Side-chain replacements in a minibinder against glutaredoxin

The binder covers an exposed strand edge of glutaredoxin, along with neighbouring loops, helix residues and a patch of hydrophobic side chains. It is an 83-residue minibinder that lays its third strand along that edge, pairing backbone to backbone. Nothing here is measured: the structures are modelled, and every effect on binding is a computed judgement of the predicted interface.

Target sequence: MIEIYGIPKEAYHCYGCISAMKLLDDLGIPYTLKPVFKQVGVDIIPDRDMIEELAGRLNSKSLRFVYPQIFINNEHIGGYKELRAIYDY

Starting binder: NERRRRLEEAIRRLIAEFLRFYRRHLRRRGLEEEGEERARLFVSRRRFNEDEEIYEIVFMFNDADGNVHIWVYFVDEDGNLLQ

This is the structural model for those sequences.
């Protein structure tokens, strides 16, 4: 089970997020995107609940992160660089 | 008024904290070249209920590796940082 806390491409350009999802898509490996931005009407704003969920999983007291943040079977592995090292050298 | 003053002071402190990190980040990475990174600041107001307004303060930038740094703060009308 792979979970990616990241930014949907329509919200803001995040090369690491896009690349992580493309890598898994190309390999046919399922994952769940957990978007940290959401659309409310015409606005795209931070998703407080999602960001706080991530903070809880990382035991962080702050909401200051780099994205993407990736979990495999509930283990935090890091970002795209770490995912690529596992699946696509 | 005093409430507005406290809120403005809290926001200025957050901006200063972010800028210290951002400038330190640029120095450590040697990323002072034009067009490599630009920081963005978003401040928005949301009414949560009749008596609560929450201010969402977002700082963000793309780093040279293609990752995105996002700092999110939620501040109430009195300038208190919310978790």
């Amino acid at each position: 089970m792979i979970e990616i806390y990241g930014i949907p491409k329509e919200a803001y350009h995040c090369y690491g997020c896009i690349s992580a999802m493309k890598l898994l898509d190309d390999l046919g490996i399922p994952y769940t995107l957990k978007p940290v931005f959401k659309q409310v009407g015409v606005d795209i704003i931070p998703d407080r609940d999602m960001i706080e969920e991530l903070a809880g999983r990382l035991n962080s007291k702050s909401l200051r992160f780099v994205y993407p943040q990736i979990f495999i079977n509930n283990e935090h592995i890091g970002g795209y660089k770490e995912l690529r090292a596992i699946y696509d050298y | 008024n005093e409430r507005r003053r406290r809120l403005e002071e809290a926001i200025r402190r957050l901006i200063a904290e972010f800028l210290r990190f951002y400038r330190r980040h640029l120095r450590r990475r040697g990323l002072e070249e034009e067009g490599e990174e630009r920081a963005r600041l978003f401040v928005s107001r949301r009414r949560f209920n009749e008596d609560e307004e929450i201010y969402e303060i977002v700082f963000m930038f793309n780093d040279a590796d293609g990752n995105v740094h996002i700092w999110v703060y939620f501040v109430d009308e009195d300038g208190n940082l919310l978790q």

1. Replacing binder Asn62 with Val and Val68 with Tyr lowers predicted affinity. Asn62 hydrogen-bonds to target Tyr12 and the His13 backbone, whereas Val62 makes no lasting contact. Tyr68 keeps the contacts of Val68 and picks up the His13 bond, but binder Gly66 loses its backbone bond to target Gly16, and binder Asn67 leaves target Val66. The larger ring may be prying up this end of the strand, though the replacements are not tested separately. The starting design stays.

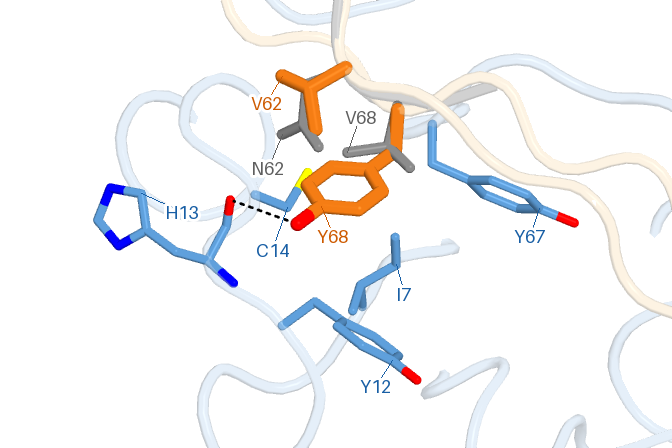
Val68 to Tyr and Asn62 to Val, with old side chains gray, new ones orange, and target Ile7, Tyr12, His13, Cys14 and Tyr67 blue. Throughout, dashed lines are the polar contacts of just the one model drawn; the text counts only contacts that most of the models share.

2. This mutant combines Arg40 to Asn, Gly66 to Phe and Ile70 to Glu, and by the model it is far less likely to bind. No reliable pose emerges, so only the old contacts offer clues. Arg40 hydrogen-bonds to target Tyr12, Gly66 bonds to the backbone of target Tyr15 and Gly16, and Ile70 nestles among target Ile7, Phe37 and Tyr67. A charge in that hydrophobic patch and a ring in place of glycine are both plausible culprits. The mutant is dropped.

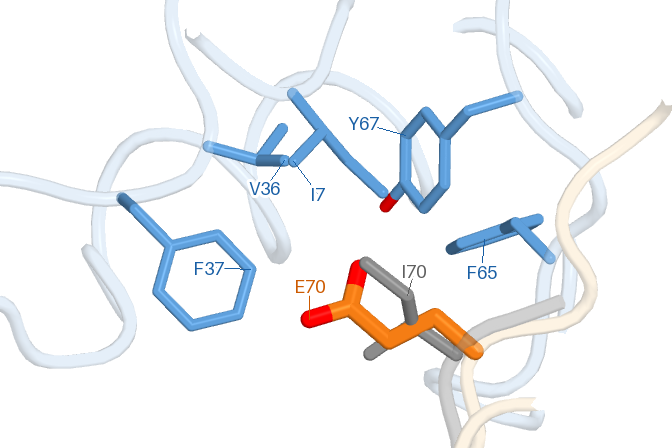
Ile70 to Glu, shown with target Ile7, Val36, Phe37, Phe65 and Tyr67.

3. On its own, Asn62 to Pro in the second strand is predicted to strengthen binding. Proline gives up the hydrogen bonds of asparagine and only grazes target Tyr12, so those bonds appear dispensable. Meanwhile, the backbone of binder Arg38 bonds to Tyr12, and binder Phe42 settles against target Phe37 and Pro46. Proline may fix the backbone in a shape that seats the first strand better. This becomes the best design so far.

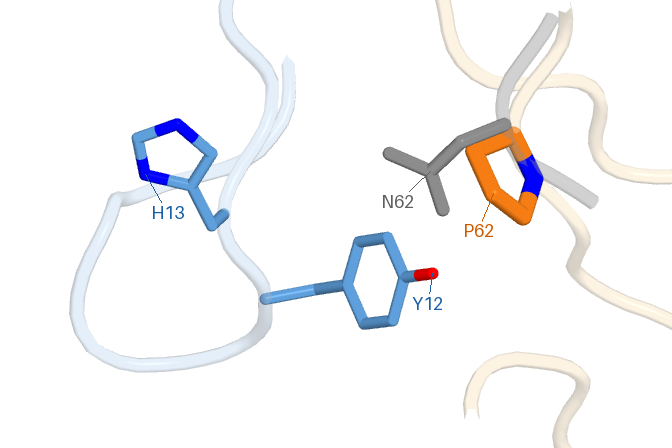
Asn62 to Pro beside target Tyr12 and His13.

4. With Arg47 to His and Ile70 to Val, predicted affinity is essentially unchanged. Binder position 47 has no persistent target contact with either side chain. Val70 retains the backbone bond to target Phe65 and the contact with Tyr67, but no longer reaches Ile7 or Phe37. A smaller hydrophobic residue seems tolerated here. Neither replacement is kept from this mutant.

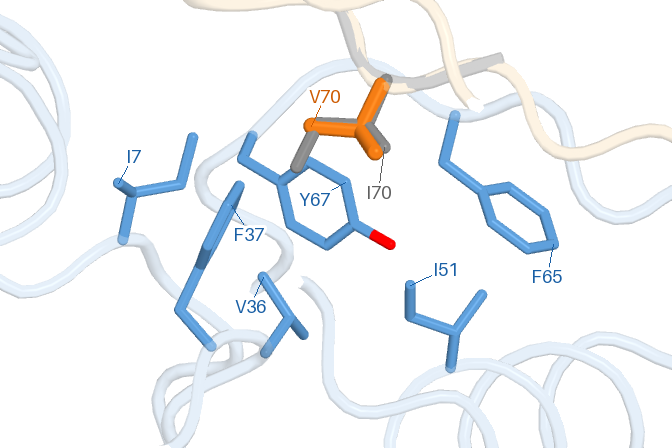
Ile70 to Val among target Ile7, Val36, Phe37, Ile51, Phe65 and Tyr67.

5. Arg40 to Ala, Ile70 to Met and Val72 to Met together rank lower than the best design so far. Ala40 still touches target Tyr12. Met70 trades target Ile7 for Val36 and Ile51, while Met72 reaches Pro46 and Ile51 but loses the backbone bond to Leu63 that Val72 makes. Long, flexible methionines may gain side-chain contact at the expense of strand pairing, which branched valine and isoleucine tend to support. All three are discarded.

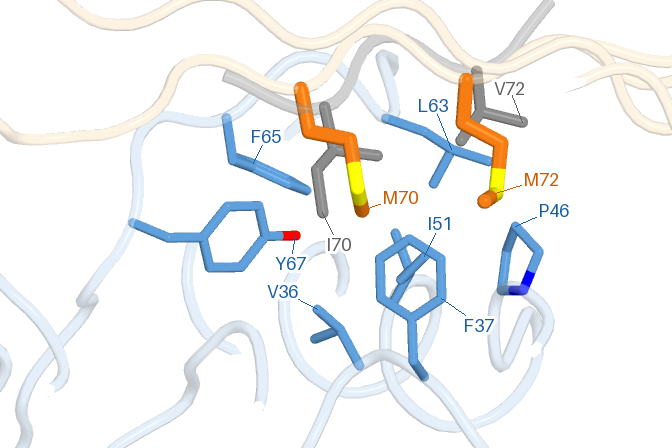
Ile70 to Met and Val72 to Met, with target residues including Phe37, Pro46, Ile51 and Leu63.

6. Pairing Glu56 to Ser with Ile70 to Val gives higher predicted affinity. In the second strand, Glu56 lies against target Arg48, while the shorter Ser56 touches Pro46. Val70 this time keeps all the contacts of isoleucine, and binder Glu17 regains a salt bridge to target Arg64 seen in the starting design. Since Val70 brings no gain in mutant 4, serine is the likelier contributor, perhaps by relieving crowding, although it is never tested alone. Both replacements carry forward.

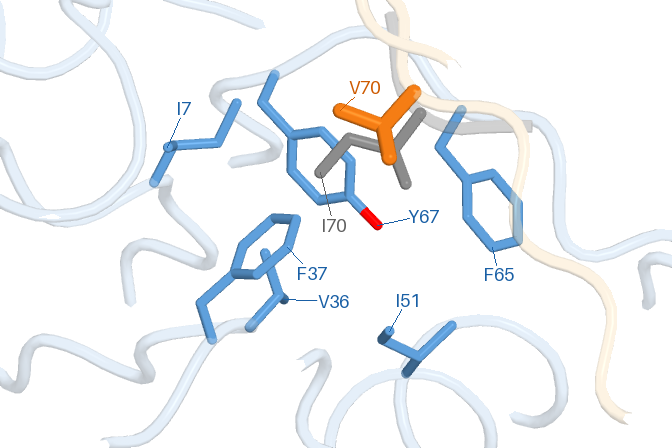
Ile70 to Val, drawn with target Ile7, Val36, Phe37, Ile51, Phe65 and Tyr67.

7. Changing Phe74 to Tyr, late in the third strand, is predicted to weaken binding sharply. Phenylalanine rests against target Pro46, Arg48 and Leu63, and tyrosine keeps only Arg48. Nearby, binder Val72 loses both its contact with target Ile51 and its backbone bond to Leu63. The added hydroxyl may leave the rigid ring too long for this spot, lifting the end of the strand. Phe74 stays for now.

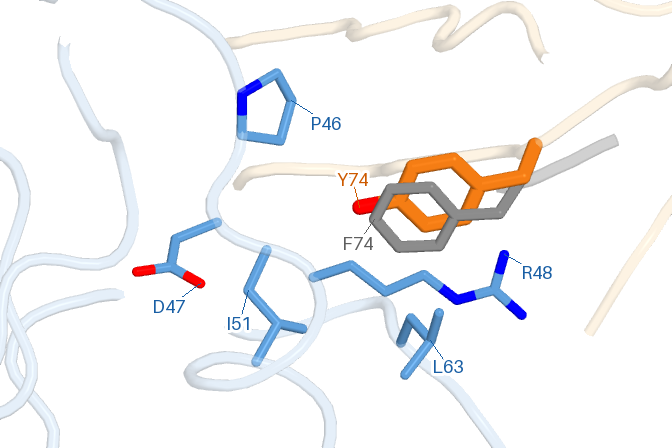
Phe74 to Tyr near target Pro46, Asp47, Arg48, Ile51 and Leu63.

8. The mutant with Glu17 to Gln and Gly66 to Asn is less likely to bind, by the model. Neutral Gln17, in the binder's helix, cannot form the salt bridge to target Arg64. Asn66 leans on target Tyr15 but forfeits the backbone bonds of glycine to Tyr15 and Gly16, possibly because a side chain prevents so close an approach. Either loss could contribute, and neither replacement is kept.

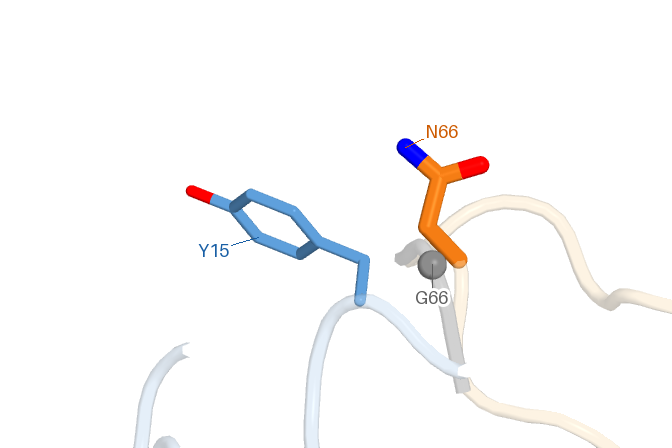
Gly66 to Asn next to target Tyr15.

9. Met60 to Phe plus Leu82 to Ala leaves predicted affinity much lower. Phe60 keeps the contacts of methionine with target Tyr12 and Phe37 and adds Ile7. In the fourth strand, Ala82 swaps side-chain contact with target Arg48 for a backbone hydrogen bond. The Glu17 salt bridge disappears, and binder Val72 again lets go of target Ile51 and the Leu63 backbone. A stiff ring could be wedging the surfaces apart, or the smaller alanine could leave the binder's sheet less supported. The mutant is set aside.

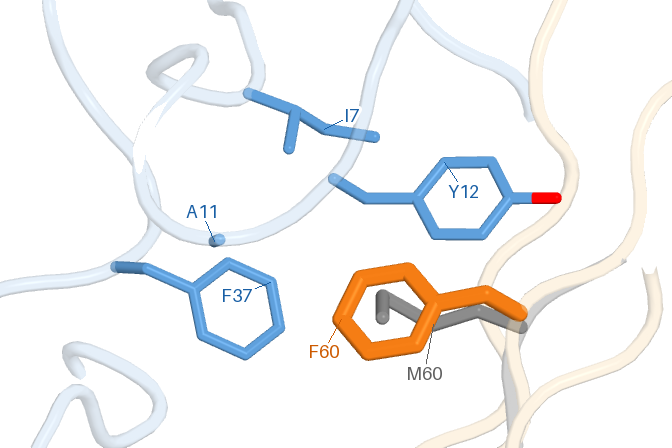
Met60 to Phe amid target Ile7, Ala11, Tyr12 and Phe37.

10. Making Val58 to Thr, Asp65 to Glu and Phe74 to Leu at once is predicted to strengthen binding. Thr58 keeps target Pro46 but loses Phe37, and Leu74 keeps Arg48 and Leu63 but loses Pro46. Glu65, in a loop, only brushes target Tyr15 and Lys81, as aspartate does. Binder Phe42 now reaches target Ile45 and Pro46, so a subtle reseating may explain the gain, which comes despite losing the Glu17 salt bridge. No single replacement can be credited, and all three enter the best design so far.

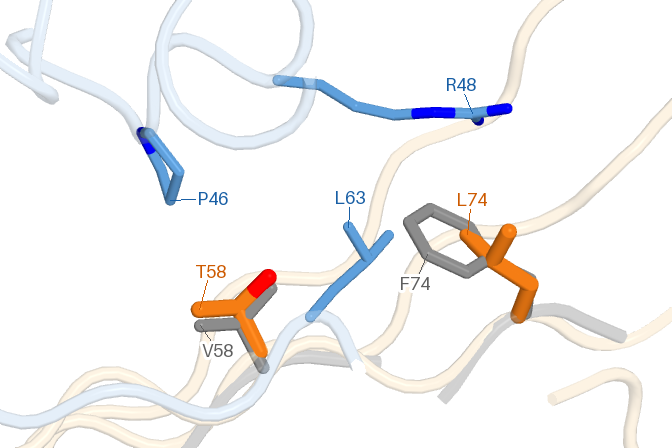
Phe74 to Leu and Val58 to Thr near target Pro46, Arg48 and Leu63, with the old binder overlaid on the new pose.

11. Ile15 to Ala, Val43 to Thr and the reversion Glu65 to Asp produce a mutant that ranks lower. Binder positions 15 and 43 make no lasting target contact, and the shorter Asp65 loses only a faint touch with target Lys81. The contacts explain little, though removing hydrophobic bulk from the helix and first strand might loosen the binder's fold. Nothing carries forward.

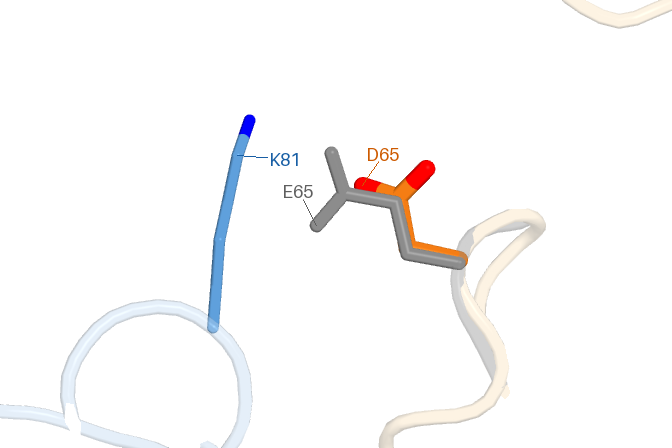
Glu65 to Asp near target Lys81.

12. After Tyr22 to Gln and Arg29 to Asn in the helix, along with Val43 to Thr, predicted affinity falls. None of these binder positions holds a contact with the target before or after, so the interface offers no explanation. Thr43 is shared with the previous mutant, which makes it a suspect without proving it responsible. The best design so far is unchanged.

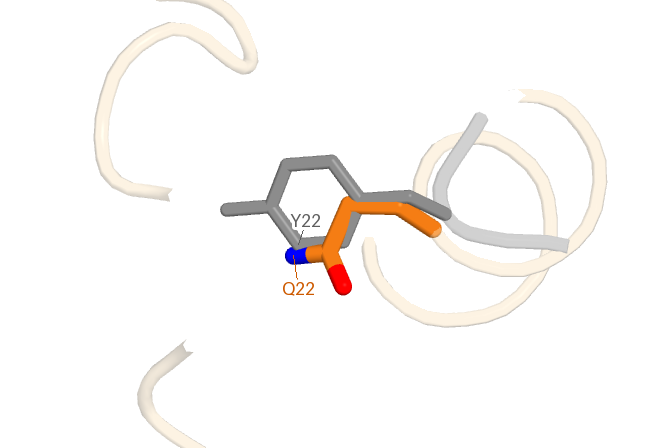
Tyr22 to Gln, with no target residue near enough to draw.

13. The model rates Ile54 to Phe with Asn67 to Leu as less likely to bind. Phe54, in the second strand, loses a marginal contact with target Arg48, and Leu67 touches target Val66 just as asparagine does. However, neighbouring binder Gly66 loses its backbone bonds to target Tyr15 and Gly16. Asparagine adopts turn conformations more readily than leucine and may help position that glycine. Both replacements are dropped.

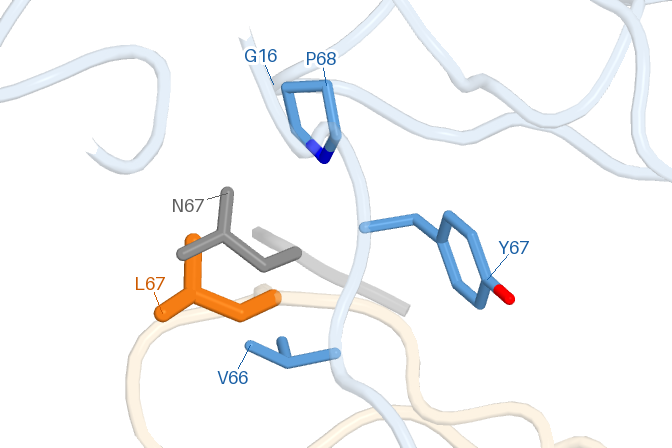
Asn67 to Leu with target Gly16, Val66, Tyr67 and Pro68.

14. Combining Phe42 to Val, Ile54 to Leu and His69 to Arg ranks far lower. The model finds no dependable arrangement for the complex. Beforehand, Phe42 spans target Phe37, Ile45 and Pro46, Ile54 skims Arg48, and His69 lies against Val66. Valine is probably too short to stand in for the ring, though the other replacements may share the blame. This mutant goes no further.

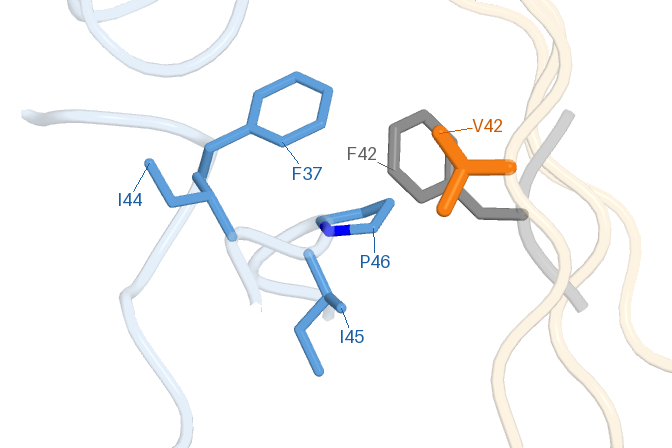
Phe42 to Val beside target Phe37, Ile44, Ile45 and Pro46.

15. The single replacement Leu74 to Asp has no appreciable effect on predicted affinity. Aspartate exchanges nonpolar contact with target Arg48 and Leu63 for a salt bridge to Arg48. Binder Gln83 moves onto Leu63, while binder Arg46 loses its salt bridge to target Asp49. These gains and losses appear to cancel. Polarity is evidently tolerated here, which points to size or shape as the trouble with tyrosine. Leu74 is retained.

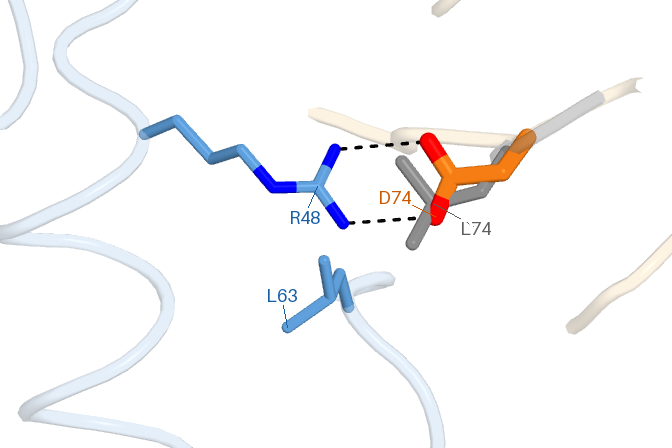
Leu74 to Asp next to target Arg48 and Leu63.

16. Together, Phe42 to Gln and Gly66 to Ala are predicted to weaken binding greatly. Gln42 hydrogen-bonds to the backbone of target Ile44 but abandons Phe37, Ile45 and Pro46. Ala66 touches target Tyr15 yet loses the backbone bonds to Tyr15 and Gly16, suggesting that even a methyl group is too much. With both sites disturbed, their shares of the loss cannot be separated, and neither replacement is kept.

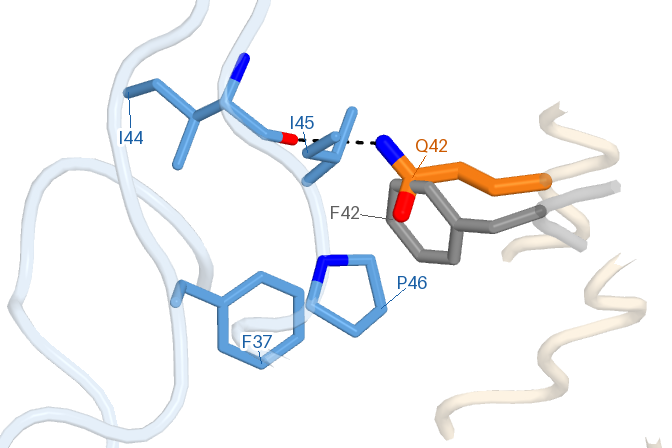
Phe42 to Gln, shown with target Phe37, Ile44, Ile45 and Pro46.

The best design overall is mutant 10, which carries Glu56 to Ser, Val58 to Thr, Asn62 to Pro, Asp65 to Glu, Ile70 to Val and Phe74 to Leu. It ranks far higher than the starting design, and its interface is predicted with confidence.

Final binder: NERRRRLEEAIRRLIAEFLRFYRRHLRRRGLEEEGEERARLFVSRRRFNEDEEIYSITFMFPDAEGNVHVWVYLVDEDGNLLQ

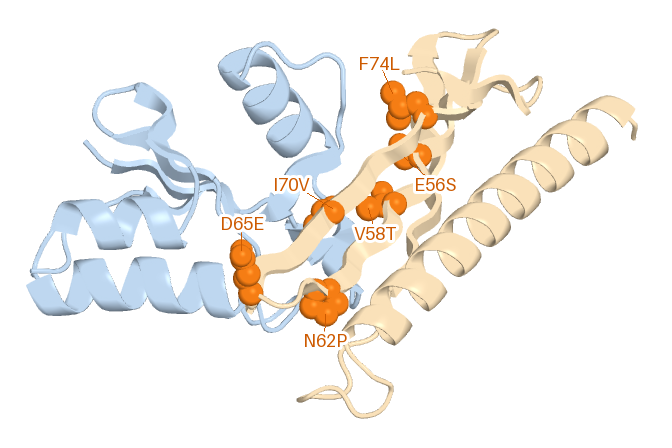
The whole final complex, with the target pale blue, the binder pale orange and side chains that differ from the start as orange spheres.

Above all, the predictions favor an intact third strand, with binder Val68, Val70 and Val72 bonded to the backbone of target Tyr67, Phe65 and Leu63. Compact, branched hydrophobic side chains suit these positions, whereas mutants with Tyr68, Glu70 or Met70 and Met72 rank lower. Binder Gly66 anchors one end at target Tyr15 and Gly16, and every mutant that gives it a side chain fares worse, though always alongside other replacements. At the other end, binder position 74 accepts leucine or aspartate facing target Arg48, but tyrosine is strongly disfavored.

Beside that strand, the predictions favor aromatic Phe42 over target Phe37, Ile45 and Pro46, flexible Met60 against target Tyr12 and Phe37, and small Ser56 and Thr58 near target Arg48 and Pro46. Pro62 is the one improvement demonstrated in isolation. The Glu17 salt bridge appears optional, while residues away from the interface cannot be assumed free to change. The main thing to avoid is extra bulk that buys side-chain contacts at the cost of backbone pairing.